Client: The target is a bacterial methyltransferase type 11: MYSAKDFYNQFWNNSEDGHFHDFHFKWPLVQDLVKGTKKINVLDYGCGDGSYIEGILKVNPKIKPYGIDISKIAINRAHKNIPNGTFFVQGDDKKIPLKNKSIDLVLAMDVIEHVFYADRVINEFGRIIKPGGTLFLSTPYHGLIKNLLISLRYFDQVFDPTKAHIRFFTKKTLYKLLNNAGFNVIKSGYYGRFYPIPRAMYVVCEKVK

The starting antibody Fv, with heavy (HC) and light (LC) chains each numbered sequentially, is: VH: QVQLQESGPGLVKPSETLSLTCTVSGFSINKRDYLWVRQAPGKGLEWLGNISYDGDTQYNTPFTSRLTISVDTSKNQFSLKLSSVTAADTAVYYCARESGFSIKHWGQGTLVTVSS VL: EIVLTQSPDFQSVTPKEKVTITCRASQSIYGFLHWYQQKPDQSPKLLIKHADELMSGIPSRFSGSGSGTDFTLTINSLEAEDAATYYCQQSDKSPFTFGQGTKLEIK

In silico complex, binder last:
């Protein structure tokens, strides 16, 4: 009854503008990836109303932007904001409607923790990204020290067998998932709070030829 | 529609702490970034700092030692504390919501006077 | 820190005339410049985002142009209600900064 599509449609219907939390931390990373680059074909996976795409086009007008979001309301706004952009309304249950080896850069900011089949989505990024192309990904951070601190205080809650923990990525398991899809991590970092309990981590990956 | 309203004392003594609260209505404060801007009488606008809903902040360089911005999601509020104030801190203080690159939603502003 | 310098600081203008306000950035900010109008005892109001994108509900006599370091706000036929102070603001790099303002008065 209650779906991710319904949730995000209600969120966008009740909001005048995009989802911009942590913008000051994420935007400089995105800007560095696109300024002066020859990587023209850029996909924003989970693009919302296209706010990052707007900024990308101001930095590098040669970029050909693609956007995907599960929310039709968000995509309608993205079309209005960027009339010449290519946008699709789609969830994680379908192939990305782009050709093999057609995209130079994929942005997947705060998306993978919401998808049901993370390995399928990352494999799709591997399919569409050209050899030598780039994947930028951000997601909530999970680590040994952070989770030990939670376990010392909330042991039974952490090991509750009735709960799904499908978004429990350590740095090591995330890298393994990325490597299995043909990606090599070339840069990484954290933002939010402080190490060893940062809120989020990011990776910049290169598609191995 | 998002509405923002500043509240707090209009008069603060020198060397004390200026404290203001911004109440957000019309939407939850969650998943958004907010900021404070001030304007001294007859002067221009000055960006002070921002805060994400989860408490991460950035401050303008002159204020890093005196300024604290905080958020209380249960009350749908965020706040500003500026310590060790002087007459130079007399200004209208605005709270606002960031729209990524620009600022569309502003509070009404509240005048704070620093005087003995 | 990116410094924005507006010109002129003050201008007294006859109604129906064209008004031009400039904003110069100390370094390239691409198109990340925004214009605000502030009337006395009021909050700033966003007029133009991204140098040239007119906000909904703003009269078409307002327009913006520029990229890189040099930006212009134009009022093509000044109305009495346009008497206000105008600010530019950059969002290329934190901290966001404002120009010092341009006050327009009606003769």
């Amino acid at each position: 009854m209650y779906s991710a599509k319904d949730f995000y449609n209600q969120f966008w219907n009740n909001s005048e503008d995009g989802h911009f939390h942590d913008f000051h931390f994420k935007w400089p990373l995105v800007q560095d990836l696109v300024k002066g680059t020859k990587k023209i074909n850029v996909l924003d996976y989970g693009c919302g109303d296209g706010s990052y795409i707007e900024g990308i086009l101001k930095v590098n007008p040669k970029i050909k932007p693609y956007g995907i979001d599960i929310s039709k309301i968000a995509i309608n706004r993205a079309h209005k904001n960027i009339p010449n952009g290519t946008f699709f309304v789609q969830g994680d249950d379908k192939k990305i409607p782009l050709k093999n080896k057609s995209i130079d850069l994929v942005l997947a900011m705060d998306v993978i923790e919401h998808v049901f089949y993370a390995d399928r989505v990352i494999n799709e990024f591997g399919r569409i990204i050209k050899p030598g192309g780039t994947l930028f990904l951000s997601t909530p951070y999970h680590g040994l020290i952070k989770n030990l601190l939670i376990s010392l205080r909330y042991f039974d809650q952490v090991f509750d067998p009735t709960k799904a923990h499908i978004r429990f990525f350590t740095k090591k398991t995330l890298y393994k998932l990325l490597n299995n899809a043909g990606f090599n991590v070339i840069k990484s970092g954290y933002y939010g709070r402080f190490y060893p309990i940062p809120r989020a981590m990011y990776v910049v990956c290169e598609k191995v030829k | 529609q998002v509405q923002l309203q500043e509240s707090g004392p209009g008069l603060v003594k020198p060397s004390e702490t200026l404290s203001l609260t911004c109440t957000v209505s019309g939407f939850s404060i969650n998943k958004r970034d907010y900021l404070w801007v001030r304007q001294a009488p007859g002067k221009g606008l000055e960006w002070l700092g921002n805060i994400s809903y989860d408490g991460d902040t950035q401050y303008n360089t002159p204020f890093t030692s005196r300024l604290t911005i905080s958020v209380d999601t249960s009350k749908n509020q965020f706040s500003l504390k500026l310590s060790s104030v002087t007459a130079a801190d007399t200004a209208v203080y605005y709270c606002a919501r960031e729209s990524g690159f620009s600022i569309k939603h502003w509070g009404q502003g509240t005048l704070v006077t620093v005087s003995s | 820190e990116i410094v924005l310098t507006q010109s002129p600081d003050f201008q007294s203008v006859t109604p129906k005339e064209k008004v031009t306000i400039t904003c110069r950035a100390s370094q390239s900010i691409y198109g990340f410049l925004h214009w605000y109008q502030q009337k006395p005892d009021q909050s700033p109001k966003l007029l133009i985002k991204h140098a040239d994108e007119l906000m909904s509900g703003i009269p078409s006599r307002f327009s913006g142009s520029g990229s890189g370091t040099d930006f212009t706000l134009t009022i093509n036929s000044l109305e009495a209600e346009d008497a206000a102070t105008y600010y530019c603001q950059q969002s290329d790099k934190s901290p966001f900064t404002f120009g010092q303002g341009t006050k327009l008065e009606i003769k």

Consultant: Every structure and outcome here reflects a computed view of the interface rather than a measurement.

Client: What does changing HC serine 99 to tryptophan, in CDR-H3, do?

Consultant: It ranks lower than the start. HC Ser99 hydrogen-bonds to target Asp17, and with tryptophan the antibody cannot be placed reliably. The bulky ring probably sacrifices that bond and crowds the target loop. The start remains the parent, the design the next step builds on.

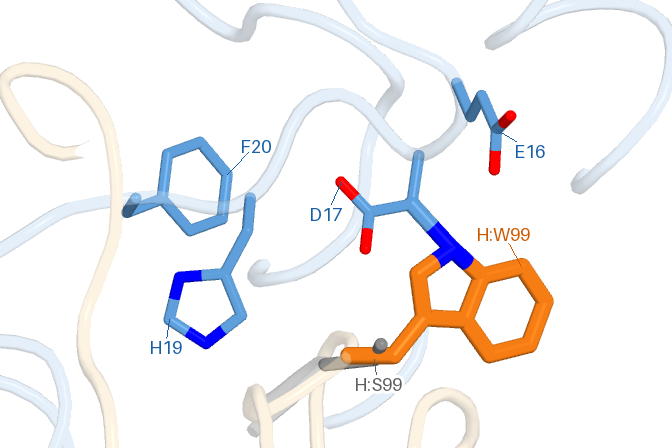
HC serine 99 to tryptophan near target Glu16, Asp17, His19 and Phe20, with the old side chain gray, the new one orange and the target blue. Dashes in these pictures mark polar contacts in a single prediction; some don't hold up in repeat predictions, and the text doesn't count them.

Client: What about HC glutamine 58 to lysine, LC phenylalanine 32 to valine and LC serine 94 to phenylalanine together?

Consultant: That step is predicted to be very harmful. In the parent, HC Gln58 hydrogen-bonds to target His24, which LC Ser94 grazes, while LC Phe32 in CDR-L1 lies against target Trp27, Gly55, Lys58 and Val59. The variant has no dependable pose. Losing the broad aromatic contact is a plausible cause, but no change is isolated.

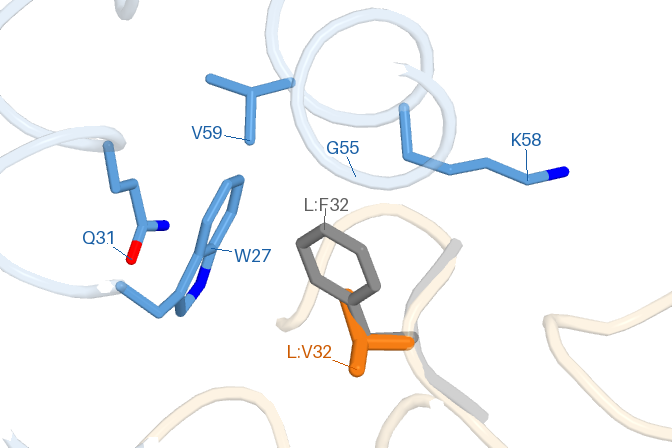
LC phenylalanine 32 to valine, overlaid on the parent's pose, with target Trp27, Gly55, Lys58 and Val59.

Client: And LC glutamate 53 to lysine, in CDR-L2?

Consultant: It ranks far higher and becomes the parent. LC Glu53 puts a negative charge beside target Glu54, whereas lysine forms a salt bridge with it. Turning repulsion into attraction likely explains the gain.

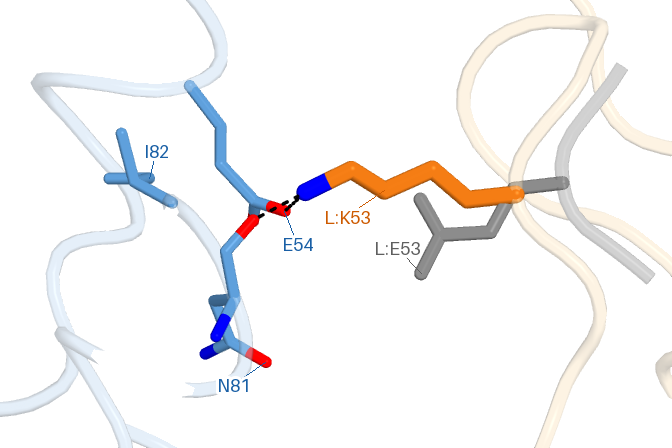
LC glutamate 53 to lysine, with target Glu54, Asn81 and Ile82.

Client: How does HC aspartate 33 to threonine fare with LC phenylalanine 96 to asparagine?

Consultant: The pair is predicted to be helpful, and both carry forward. HC Asp33 in CDR-H1 hydrogen-bonds to the target backbone at Asp22 and Phe23, but sits near Asp22's negative charge. Threonine only brushes target His24. In CDR-L3, LC Asn96 gives up phenylalanine's packing against that histidine. Charge relief may outweigh the lost contacts, though neither change can take the credit alone.

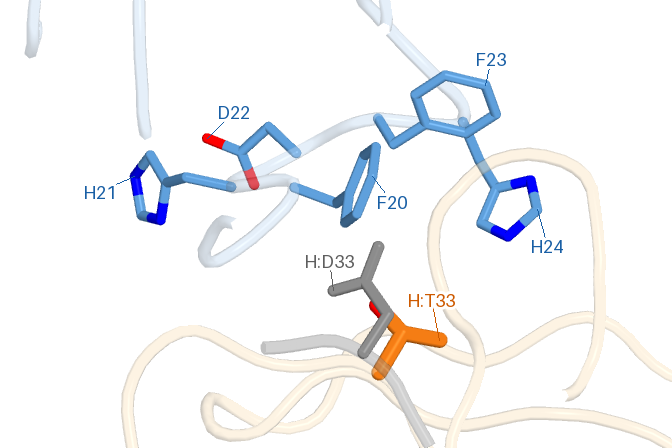
HC aspartate 33 to threonine, with target Phe20 through His24.

Client: What happens with HC glutamine 58 to aspartate, in CDR-H2?

Consultant: It ranks worse, so glutamine stays. In this parent HC Gln58 only skims target His24, and aspartate has no lasting contact. So small a difference does not explain the result.

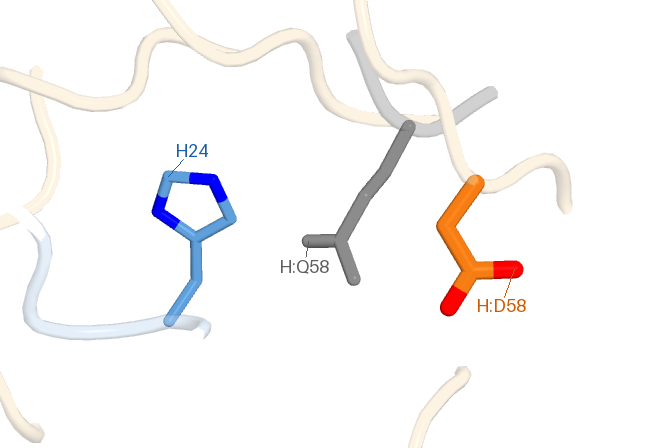
HC glutamine 58 to aspartate, with target His24.

Client: What about LC tyrosine 30 to threonine plus LC phenylalanine 32 to methionine?

Consultant: This CDR-L1 pair ranks lower and is dropped. LC Thr30 still meets target Val59, as tyrosine does. LC Met32 keeps target Trp27 and Gly55 but loses Lys58 and Val59. The two rings seem to cover this helical surface better.

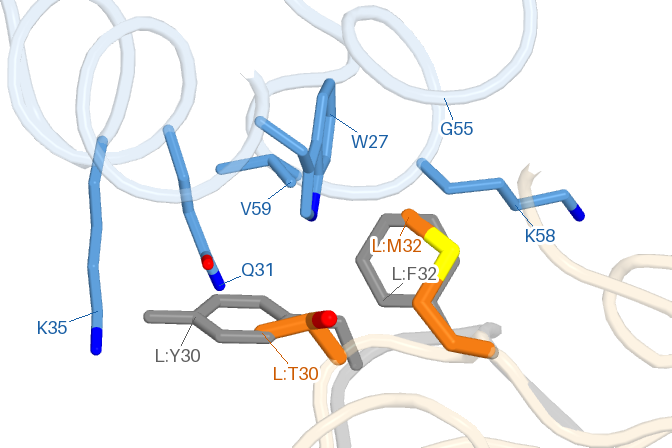
LC tyrosine 30 to threonine and phenylalanine 32 to methionine, with target Trp27, Gly55, Lys58 and Val59.

Client: And HC threonine 33 to tyrosine?

Consultant: It is predicted to be harmless, ranking about level with the parent. Where threonine brushes target His24, tyrosine rests against Asp22, Phe23 and His24, and HC His105 gains a hydrogen bond to target Glu16. The added contact brings no clear advantage, so the parent stands.

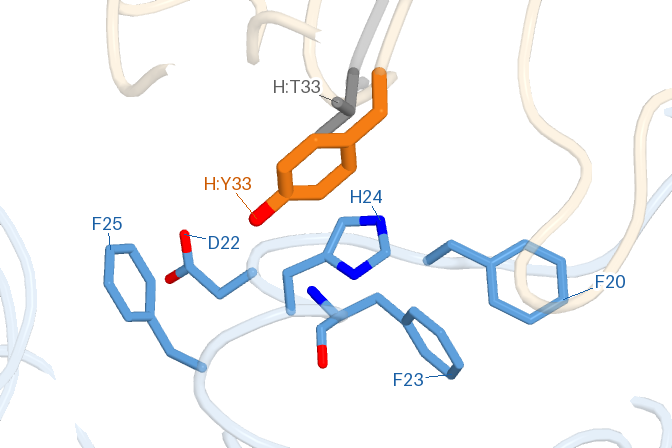
HC threonine 33 to tyrosine, with target Asp22, Phe23 and His24.

Client: How about HC serine 99 to proline?

Consultant: Proline ranks worse and is not kept. Lacking a hydroxyl, it trades the hydrogen bond to target Asp17 for glancing contact with Asp17 and His19. HC Glu98 also loses its bond to target His24, and HC Arg32 its contacts with target Gly18 and His19, suggesting that the disturbance spreads.

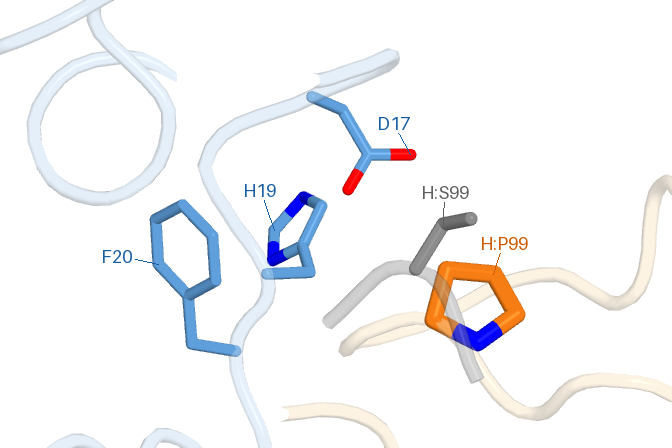
HC serine 99 to proline, with target Asp17, His19 and Phe20.

Client: Suppose the HC takes asparagine 50 to valine, serine 99 to glycine and serine 102 to proline?

Consultant: The combination is predicted to be harmful, leaving the parent in place. HC Val50 loses asparagine's hydrogen bond to target His24, and HC Gly99 loses serine's to target Asp17. HC position 102 has no stable contact either way. New bonds to the target backbone appear elsewhere but apparently do not compensate, and the blame cannot be divided.

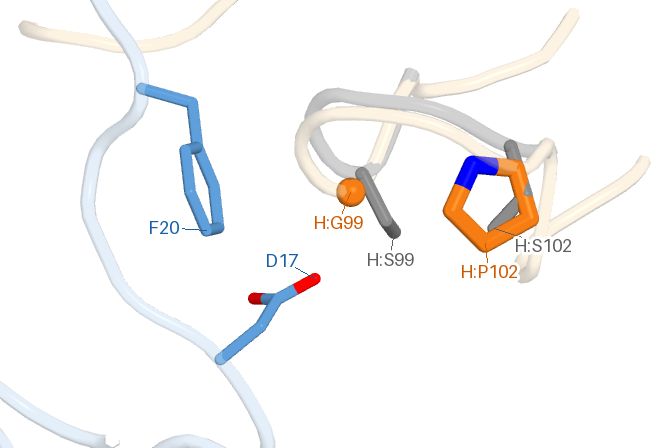
HC serine 99 to glycine and serine 102 to proline, with target Asp17 and Phe20.

Client: What of HC phenylalanine 27 to isoleucine, HC lysine 104 to proline and LC aspartate 52 to phenylalanine?

Consultant: Together they rank far lower and are discarded. In the parent, HC Phe27 grazes target Ser15, while salt bridges join HC Lys104 to target Glu16 and LC Asp52 to target Lys58. Removing both charges could be the cause, as could proline distorting CDR-H3, but there is no trustworthy pose to inspect.

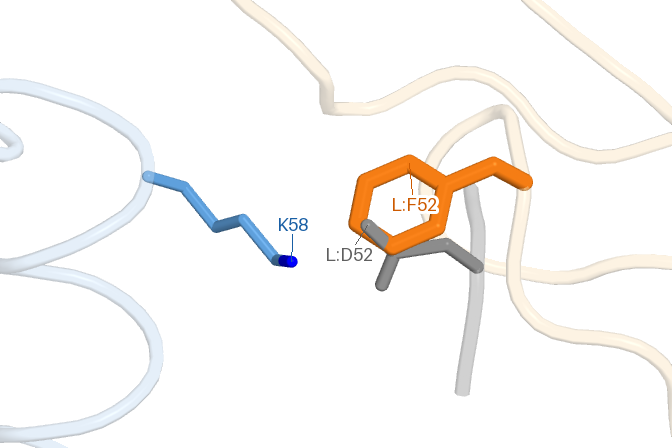
LC aspartate 52 to phenylalanine, with target Lys58.

Client: And LC tyrosine 30 to threonine by itself?

Consultant: It ranks far worse, so tyrosine stays. Packing against target Val59 gives way to a faint touch on Gln31, and HC Lys31 and Arg32 rearrange their contacts. The ring probably helps seat the antibody. The same change costs less alongside LC Met32, where threonine still reaches target Val59, so its effect seems to depend on its neighbor.

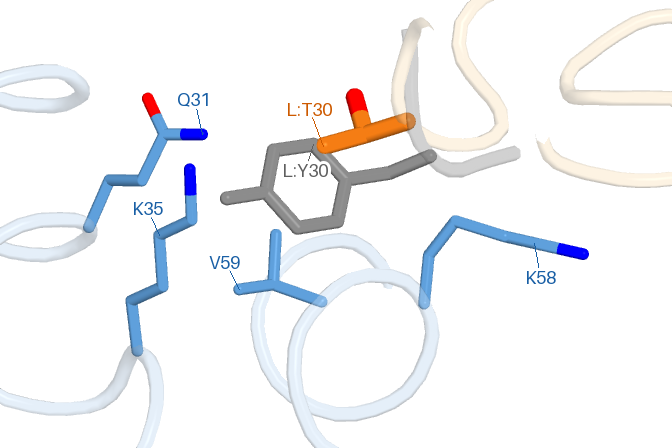
LC tyrosine 30 to threonine, with target Gln31, Lys35, Lys58 and Val59.

Client: What about HC asparagine 30 to isoleucine, HC threonine 33 to tyrosine and LC methionine 55 to leucine?

Consultant: This step ranks better and gives the new parent. HC Tyr33 replaces threonine's light contact with packing along target Asp22, Phe23 and His24, now with a hydrogen bond to the Phe23 backbone. Before and after, HC position 30 only skims target His19 and LC position 55 has no steady partner. Since tyrosine alone ranks level, the gain appears to need at least one companion change, though their contacts do not show why.

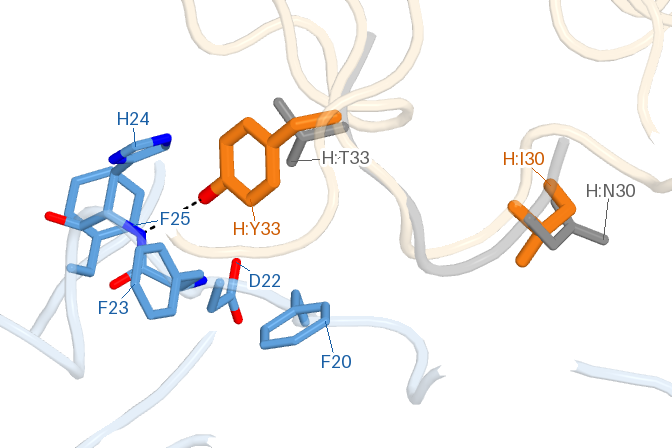
HC threonine 33 to tyrosine and asparagine 30 to isoleucine, with target Asp22, Phe23 and His24.

Client: How do HC tyrosine 33 to aspartate and HC glutamate 98 to glutamine do?

Consultant: They are predicted to be very harmful, and neither is kept. HC Asp33 bonds to the target backbone, but gives up the ring's packing and puts negative charge back beside target Asp22. HC Gln98 loses glutamate's hydrogen bond and packing with target His24. The salt bridge from HC Arg32 to target Asp17 also goes. Either change could be responsible.

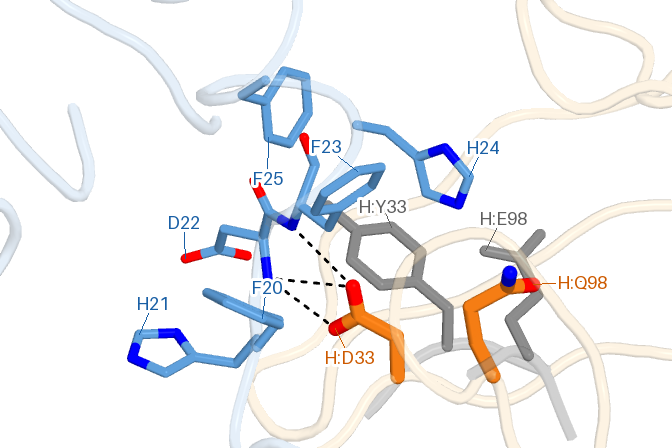
HC tyrosine 33 to aspartate and glutamate 98 to glutamine, with target Phe20 through Phe25.

Client: And HC aspartate 56 to tyrosine, in CDR-H2?

Consultant: The ranking is essentially unchanged, and the parent stays. Both side chains lie against target Phe25. Tyrosine removes a like charge near target Asp22 and contacts Gly192 and Arg193, bonding to the latter's backbone, but forfeits the salt bridge to target Arg199. The gains and losses may cancel.

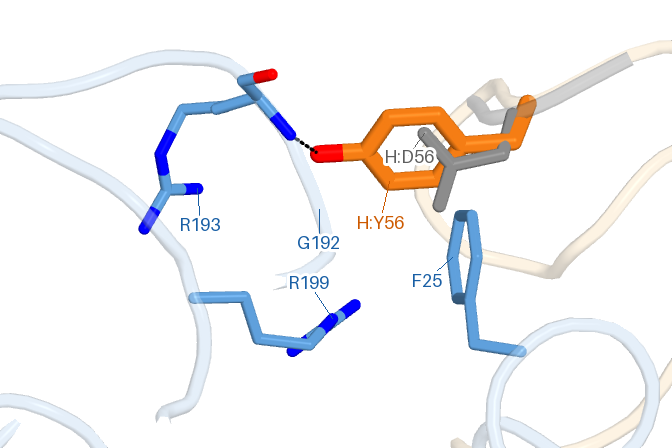
HC aspartate 56 to tyrosine, with target Phe25, Gly192, Arg193 and Arg199.

Client: Which design ranks highest overall?

Consultant: The one carrying HC Ile30 and Tyr33 with LC Lys53, Leu55 and Asn96. It ranks far better than the start, and its interface is predicted with confidence.

Its sequence is: VH: QVQLQESGPGLVKPSETLSLTCTVSGFSIIKRYYLWVRQAPGKGLEWLGNISYDGDTQYNTPFTSRLTISVDTSKNQFSLKLSSVTAADTAVYYCARESGFSIKHWGQGTLVTVSS VL: EIVLTQSPDFQSVTPKEKVTITCRASQSIYGFLHWYQQKPDQSPKLLIKHADKLLSGIPSRFSGSGSGTDFTLTINSLEAEDAATYYCQQSDKSPNTFGQGTKLEIK

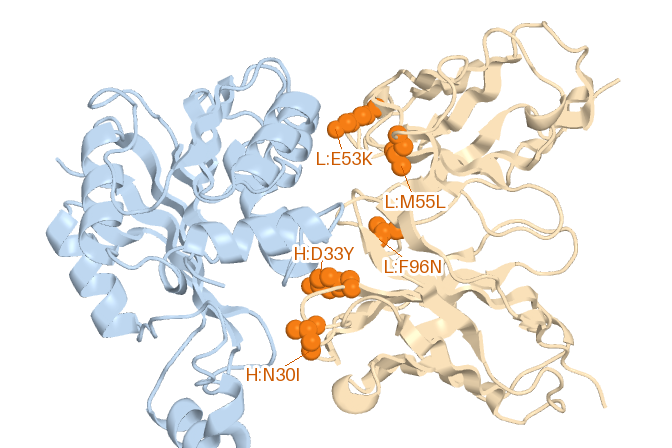
The whole final complex, with the target pale blue, the binder pale orange and side chains that differ from the start as orange spheres.

Client: What does this target want from a binder?

Consultant: The predictions favor matched charges, most clearly lysine at LC 53 opposite target Glu54. In the modelled interface, HC Arg32, Arg97 and Lys104 meet the acidic target loop at Glu16 and Asp17. LC Asp52 pairs with target Lys58, and HC Asp54 and Asp56 with target Arg199, although HC 56 also tolerates tyrosine.

They also favor aromatic rings at LC 30 and 32 over the helical patch around target Trp27, Gly55 and Val59, where the unvaried HC Phe101 also sits. Tyrosine suits HC 33 in the company of HC Ile30 and LC Leu55. The preferred polar partners are a small hydrogen-bond donor at HC 99 for target Asp17 and, judging only from combined changes, HC Asn50 and Glu98 for target His24.

The predictions argue against acid at LC 53 and probably HC 33, against replacing the CDR-L1 rings with smaller side chains, and against bulk or proline at HC 99.